# Swapping side chains on a minibinder for a bacterial diphosphokinase

The target is 2-amino-4-hydroxy-6-hydroxymethyldihydropteridine diphosphokinase, an enzyme of folate biosynthesis, from a Chloroflexota bacterium.

Target sequence: MINEAYIGLGSNLGNSLANLEAAIELMRKLAVDVQPSPVYRTSPQGFRNQPPFYNAVCRINTRLTPFLLMEELLGIEAAVGRRRIFQNAPRILDLDILLYNRLVMESPPLVLPHPRMAERLFVLRPLADIAPHITHPVNGLTVSEMLRALGGQDDGMVEVAGTRAN

The site centres on a target helix that includes Phe67, Leu68, Met70, Glu71, Leu74, Glu77 and Ala78. Nearby lie Ser107, Pro108 and Pro109, and an arginine-rich stretch that includes Arg84 and Arg91. The binder is a helical protein of 83 residues.

Starting binder: MTEEEFREKMKEFLAKMLEEVDKMIEELKEKEEFDEELDRQIRELRMMAARYKKFLDGGVDSNAGKRVDYYYKRFLYLREKLN

The predicted pose of the binder on its target:
Amino acid sequence: MINEAYIGLGSNLGNSLANLEAAIELMRKLAVDVQPSPVYRTSPQGFRNQPPFYNAVCRINTRLTPFLLMEELLGIEAAVGRRRIFQNAPRILDLDILLYNRLVMESPPLVLPHPRMAERLFVLRPLADIAPHITHPVNGLTVSEMLRALGGQDDGMVEVAGTRAN
Amino acid sequence: MTEEEFREKMKEFLAKMLEEVDKMIEELKEKEEFDEELDRQIRELRMMAARYKKFLDGGVDSNAGKRVDYYYKRFLYLREKLN
């Protein structure tokens, strides 16, 4: 059985764009098809400058069940993030399952749809680039409608040149 | 805390959790009605945690804390369902 899942990607440490690109390439080993969004960069916040955040979304078609998919995504995080790190170190790469088909599931720690996706511009903006018309299985809104509901908030999010597919 | 101390602490935590997971598998066999889906989920957790414990032999990754926490939360959930 082929399952359609949407994966959120984020990185703000090291070569963040390369981290996202490596994650996308590793996902191709888990999936029949991988469709990445453009990558977006978000401005640093506050006086103590932090590295910019880079975010994207991928649609993937996979034979993996939700928990096996999450396990493989954790493996990708580990492969990209392997280095000498103390407890509470910043994360190099975060991968989240946003949607898995029309599944509504709460099986801790996995919750589908992702419980915060409708509140996150850094999820909805790139998701709208690749799937503006799919609906959230709980709130019934399309991705475009969810994005509009956040308003025109511009937190310095800028599409990274050269990352949009044709 | 040094990287080695952190890595050994994570490995020890996973080892103790895996001992409890093994006990859960045996407890499930003793139930009046064998829950095949719960058995599958517990064994899946065992496989994942054991694989990651072995992965830590090669050093710690930046997401080690997140990943161990993920397995622990799953363990607590499955422990409760078994009770």

All structures and effects on binding here are computed, not measured. Each mutant carries one swap and is compared with the parent, meaning the best design so far.

## Arg51 to Glu

True or false: swapping the binder's Arg51 to Glu would cost it some binding.

Result: True, and the predicted loss is large. Arg51, on the second helix, only grazes the target's Glu71 and Glu72, yet the mutant has no reliable placement on the target. Charges act over a distance, so a likely explanation is that the swap replaces attraction to these glutamates with repulsion.

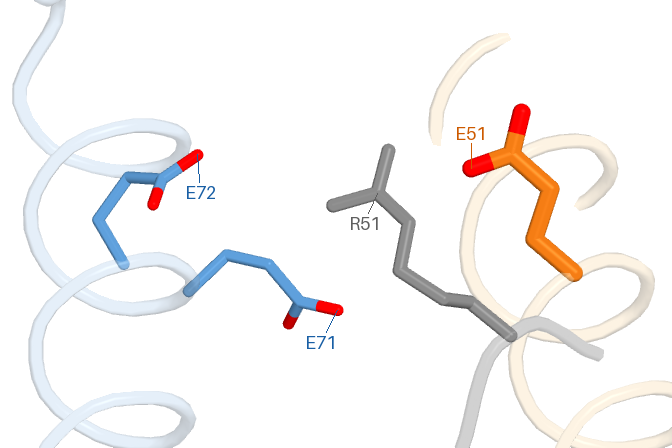
Arg51 to Glu near the target's Glu71 and Glu72, with the old side chain gray, the new one orange and target residues blue. In every panel, a dashed line is a polar contact in that particular model; the discussion ignores those that don't recur across predictions.

## Arg74 to Glu

True or false: with Arg74 to Glu, the binder no longer binds as well as the parent.

Result: True, it is predicted to bind far less well. On the binder's third helix, Arg74 rests against the target's Phe67 and Pro109, and hydrogen bonds to Ser107 and the backbone of Pro108. The mutant cannot be placed with confidence. Glutamate is shorter and negatively charged, probably a poor match for nonpolar rings and backbone oxygens.

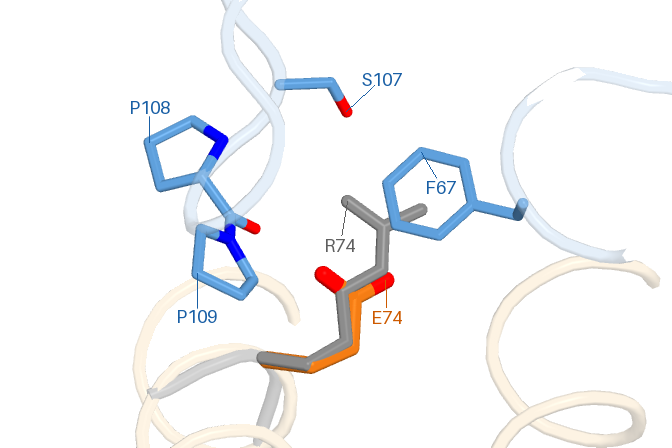
Arg74 to Glu, laid onto the parent's pose, with the target's Phe67, Ser107, Pro108 and Pro109.

## Arg74 to Tyr

What verdict would you give the binder's Arg74 to Tyr?

Result: Unfavourable; predicted binding drops sharply. An aromatic ring can pack well against phenylalanine and proline, but no dependable complex emerges to replace the arginine's contacts. Perhaps the broad, rigid ring cannot follow the path that a flexible chain takes beside the target's Phe67 and Pro109.

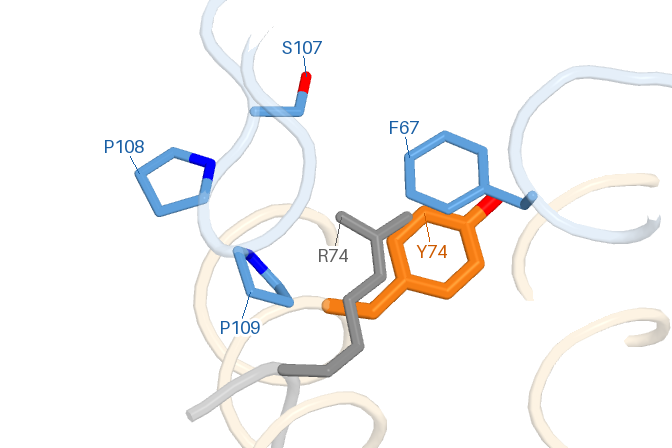
Arg74 to Tyr with the target's Phe67, Ser107, Pro108 and Pro109.

## Tyr77 to Leu

Is the Tyr77 to Leu mutant worth synthesizing if your goal is tighter binding?

Result: No, it is expected to bind much worse. Tyr77, further along the binder's third helix, lies against the target's Pro108. With leucine, the binder's position becomes uncertain. Proline stacks well on flat aromatic faces, and a shorter, branched side chain may be unable to supply that surface.

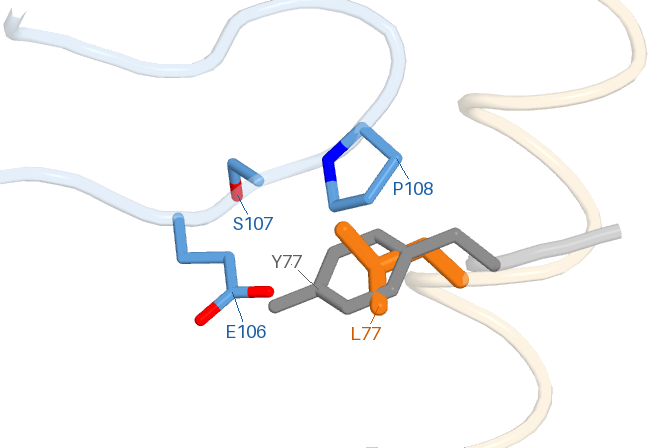
Tyr77 to Leu near the target's Glu106, Ser107 and Pro108.

## Tyr77 to Trp

True or false: swapping the binder's Tyr77 to Trp would cost it some binding.

Result: False; predicted binding stays about the same. Tryptophan keeps the contact with the target's Pro108 and also reaches Ser107. Elsewhere, binder Glu44 and Asn63 gain hydrogen bonds to target Thr65 and the Leu74 backbone, while binder Phe55 loses its packing on target Ala78 and Arg82.

Taken with the leucine mutant, this suggests that an aromatic face matters here and that enlarging it adds little. The parent keeps its tyrosine.

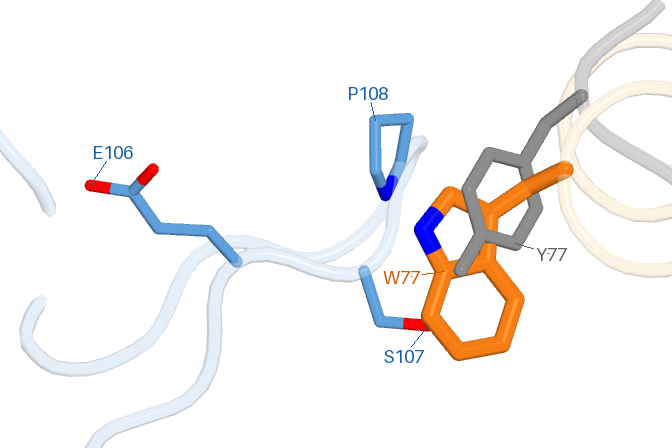
Tyr77 to Trp near the target's Glu106, Ser107 and Pro108.

## Lys9 to Glu

True or false: with Lys9 to Glu, the binder no longer binds as well as the parent.

Result: False; the prediction is essentially unchanged. Position 9 is on the binder's first helix, and neither side chain makes a lasting contact with the target. The charge reversal is presumably too far from the interface to matter, and it is not kept.

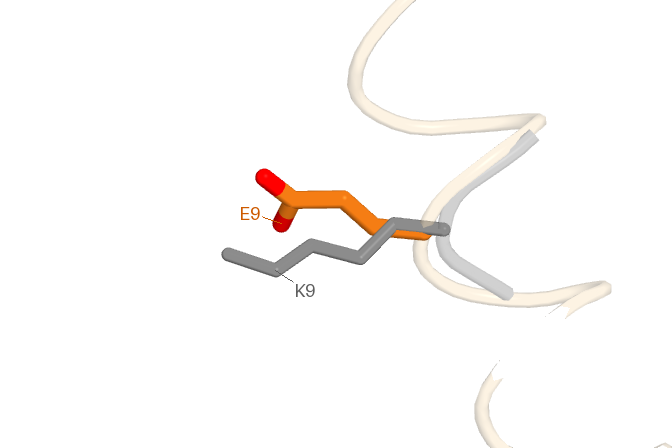
Lys9 to Glu, with no target residue close enough to be drawn.

## Lys66 to Glu

What verdict would you give the binder's Lys66 to Glu?

Result: Unfavourable; computed binding falls a long way. Lys66, early in the third helix, forms salt bridges with the target's Glu77 and Asp94, while lying against the like-charged Arg91. The mutant finds no convincing position. Glutamate might suit the arginine, but facing the acidic residues probably costs more than that could repay.

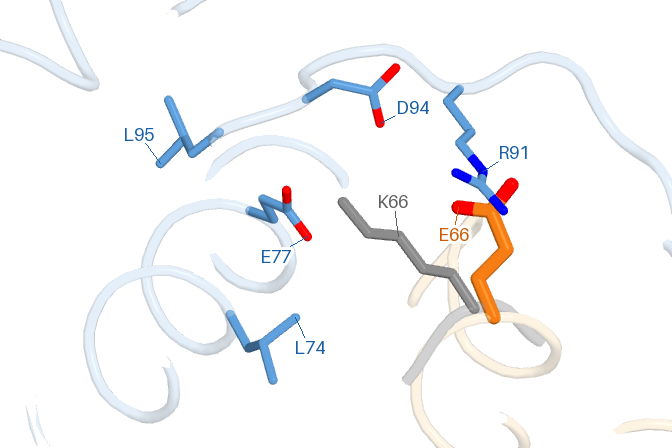
Lys66 to Glu, laid onto the parent's pose, with the target's Leu74, Glu77, Arg91 and Asp94.

## Tyr71 to Lys

Is the Tyr71 to Lys mutant worth synthesizing if your goal is tighter binding?

Result: Yes, likely worth it, as the predicted gain is large. On the binder's third helix, Tyr71 hydrogen bonds to the target's Glu71, which happens to share its number. Lysine turns this into a salt bridge, adding charge attraction on an acidic part of the target helix.

The interface also shifts. Binder Met47 now packs against target Leu68, binder Glu44 and Asn63 gain hydrogen bonds, and binder Phe55 and Gly58 let go of target Arg82. Much of this also happens with Tyr77 to Trp, without benefit, so the salt bridge is the more plausible cause. This mutant becomes the parent.

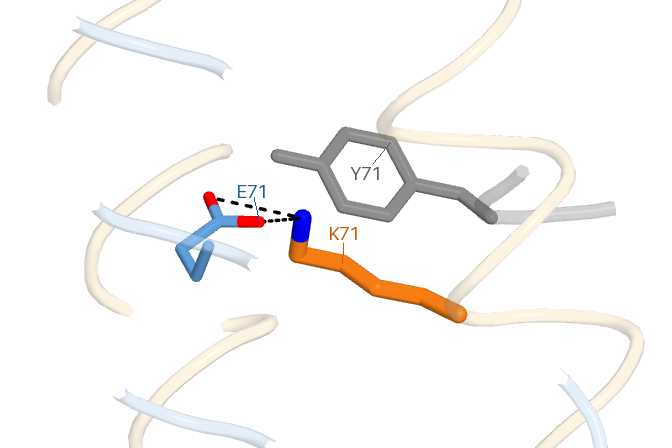
Tyr71 to Lys with the target's Glu71.

## Tyr70 to Trp

True or false: swapping the binder's Tyr70 to Trp would cost it some binding.

Result: True, the mutant is predicted to lose binding. Tyr70, in the middle of the third helix, covers a nonpolar patch made of the target's Met70, Leu74 and Pro109. Tryptophan keeps those contacts and adds target Phe67. Binder Lys66 also regains a salt bridge with target Glu77, while binder Asp61 leaves target Ala78.

The contacts do not readily explain the decline, though the larger ring may fit less comfortably. Tyrosine stays.

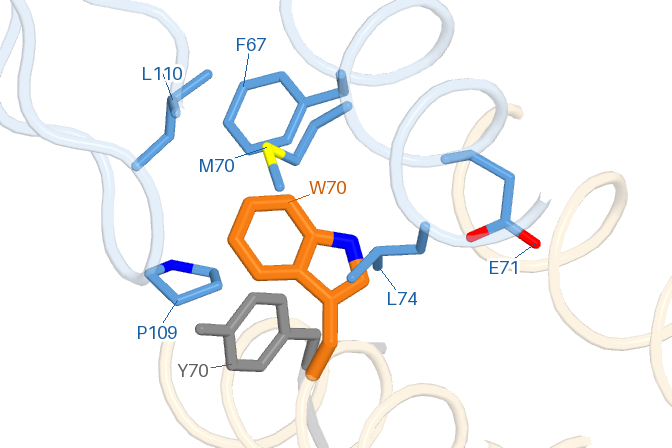
Tyr70 to Trp among the target's Phe67, Met70, Leu74 and Pro109.

## Arg51 to Glu alongside Lys71

True or false: with Arg51 to Glu, the binder no longer binds as well as the parent that carries Lys71.

Result: True, modelled binding is weaker. In this parent, binder Arg51 forms a salt bridge with the target's Glu72. Glutamate makes no persistent contact, and the salt bridge from binder Glu3 to target Arg84 disappears too. The complex still holds a pose this time, but in both backgrounds a negative charge seems unsuited to this acidic neighbourhood.

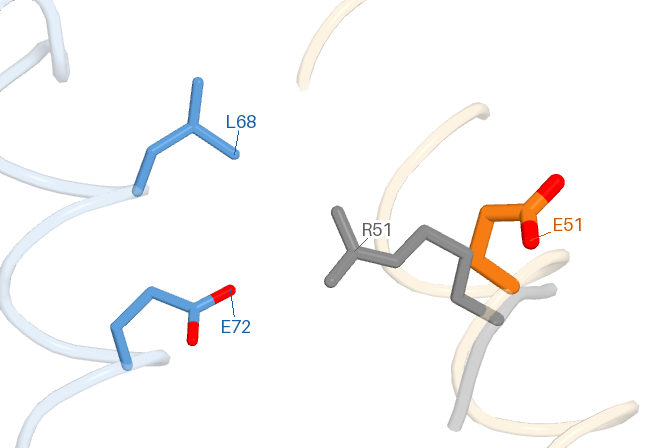
Arg51 to Glu near the target's Leu68 and Glu72.

## Asp61 to Pro

What verdict would you give the binder's Asp61 to Pro?

Result: Unfavourable; predicted binding goes down. Asp61 sits in the loop before the third helix and packs against the target's Ala78, which proline only brushes. Binder Lys66 gains a salt bridge with target Glu77, but binder Asn63 loses its hydrogen bond to that residue, and binder Glu3 parts from target Arg84 and Phe86. Proline restricts the backbone, so it may reshape the loop and disturb contacts beyond it.

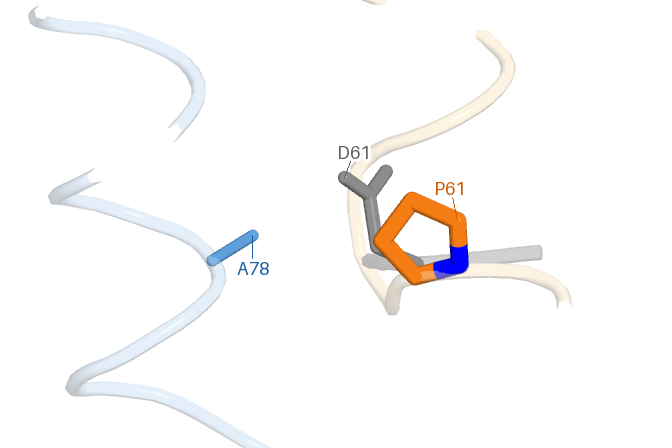
Asp61 to Pro beside the target's Ala78.

## Lys66 to Asn

Is the Lys66 to Asn mutant worth synthesizing if your goal is tighter binding?

Result: No, the prediction is that it binds worse. In this parent, binder Lys66 packs against the target's Leu74 and sits close to the positive Arg91. Asparagine removes that like-charge pairing, but loses the packing and hardly reaches Arg91. New hydrogen bonds from binder Ser62 and Tyr70 to the target backbone do not compensate.

Both replacements at this position suggest that lysine's length and its charge near target Glu77 outweigh an awkward neighbour.

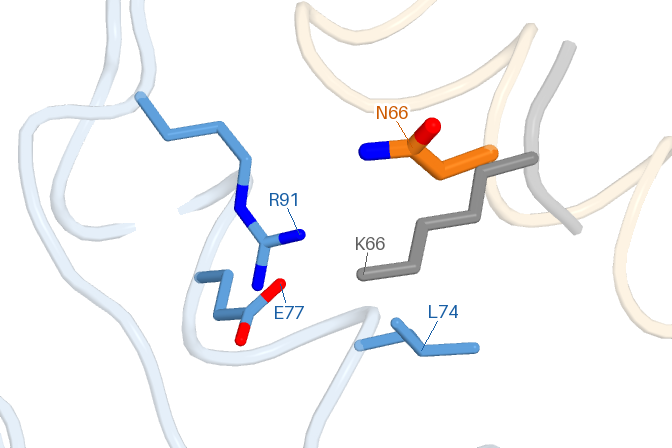
Lys66 to Asn with the target's Leu74, Glu77 and Arg91.

## Glu3 to Ala

True or false: swapping the binder's Glu3 to Ala would cost it some binding.

Result: True, with a large predicted loss. Near the start of the first helix, Glu3 forms a salt bridge with the target's Arg84 and packs against Phe86. The alanine mutant has no trustworthy bound arrangement. A methyl group offers neither the charge nor the reach, so the swap may release an anchor at the edge of this parent's interface.

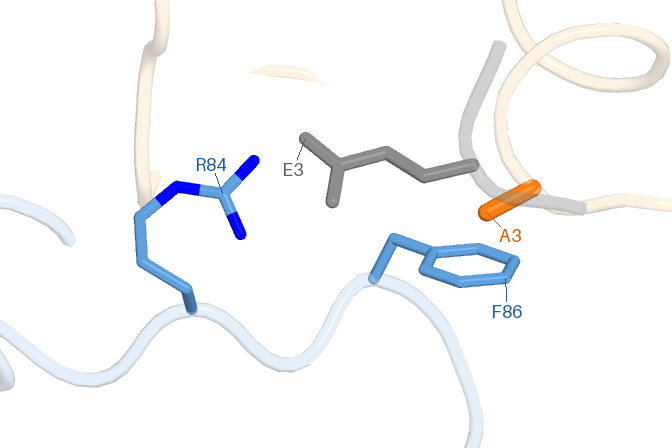
Glu3 to Ala, laid onto the parent's pose, with the target's Arg84 and Phe86.

## Tyr70 to Lys

True or false: with Tyr70 to Lys, the binder no longer binds as well as the parent.

Result: True, it is expected to bind far less well. The binder's ring no longer covers the target's Met70, Leu74 and Pro109, and the mutant cannot be positioned reliably. The same exchange helps one residue along, where the partner is a glutamate. Here it probably puts a charge against a nonpolar surface.

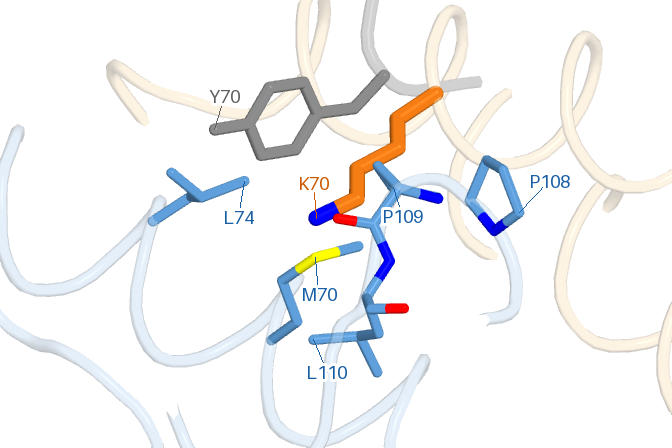
Tyr70 to Lys, laid onto the parent's pose, with the target's Met70, Leu74, Pro108 and Pro109.

## Arg74 to Met

What verdict would you give the binder's Arg74 to Met?

Result: Favourable; predicted binding goes up. Methionine keeps the arginine's packing against the target's Phe67 and Pro109, while giving up the hydrogen bond to Ser107. Binder Gln41 now touches target Phe67, binder Tyr70 hydrogen bonds to that residue's backbone, and binder Lys66 pairs with target Glu77. Binder Arg67 loses its contacts with target Glu71 and Leu74.

This spot seems to suit a long, flexible side chain with a nonpolar stretch, which arginine and methionine offer and glutamate and tyrosine do not. Those last swaps were made before Lys71 arrived, so the comparison is imperfect. This mutant, with Lys71 and Met74, becomes the parent.

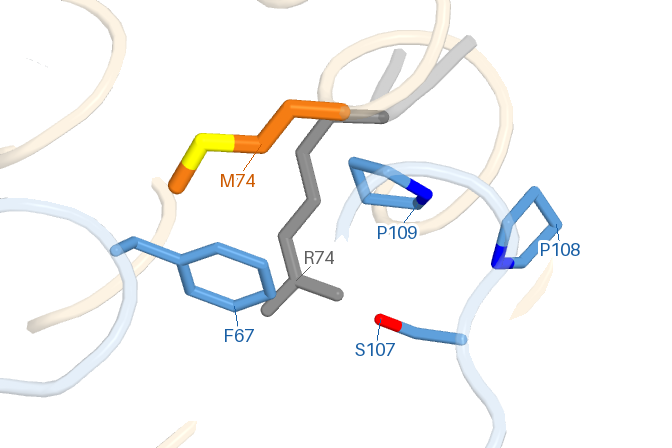
Arg74 to Met with the target's Phe67, Ser107, Pro108 and Pro109.

## Gln41 to Tyr

Is the Gln41 to Tyr mutant worth synthesizing if your goal is tighter binding?

Result: No, computed binding is much worse. Gln41, on the binder's second helix, packs against the target's Phe67, and the tyrosine mutant yields no credible pose. The contacts do not settle why, but binder Met74 and Tyr77 also lean on Phe67 and may leave little room for another ring.

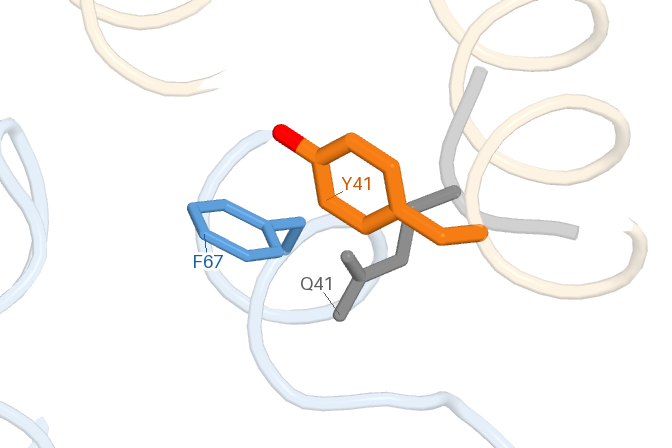
Gln41 to Tyr beside the target's Phe67.

## The final design

The best design overall carries Tyr71 to Lys and Arg74 to Met. It is predicted to bind far better than the starting binder, and its interface is modelled with confidence.

Final binder: MTEEEFREKMKEFLAKMLEEVDKMIEELKEKEEFDEELDRQIRELRMMAARYKKFLDGGVDSNAGKRVDYKYKMFLYLREKLN

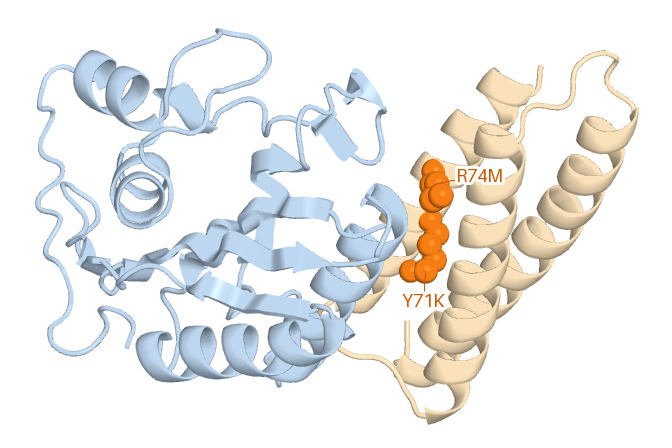
The whole final complex, with the target pale blue, the binder pale orange and the swapped side chains Lys71 and Met74 as orange spheres.

## What this target wants from a binder

The predictions favour a third helix that matches each part of the site. Over the nonpolar surface, they prefer binder Tyr70 on target Met70, Leu74 and Pro109, a flexible Met74 against target Phe67 and Pro109, and an aromatic residue at binder position 77 on target Pro108. Binder Glu44, Met47 and Met48 also pack on target Leu68, though no swap tests them.

Facing the target's acidic residues, the predictions favour long, positive side chains: binder Lys71 for target Glu71, binder Lys66 for target Glu77, and binder Arg51 near target Glu72. Binder Glu3 also looks worth keeping, although neither it nor Arg51 makes a steady contact in the final model.

On the binder, the predictions argue against glutamate at 51, 66 or 74, lysine at 70, proline at 61, and shorter side chains at 3, 66 or 77. They also discourage tyrosine at 41 or 74 and tryptophan at 70, so a bigger ring is no dependable route to a better fit.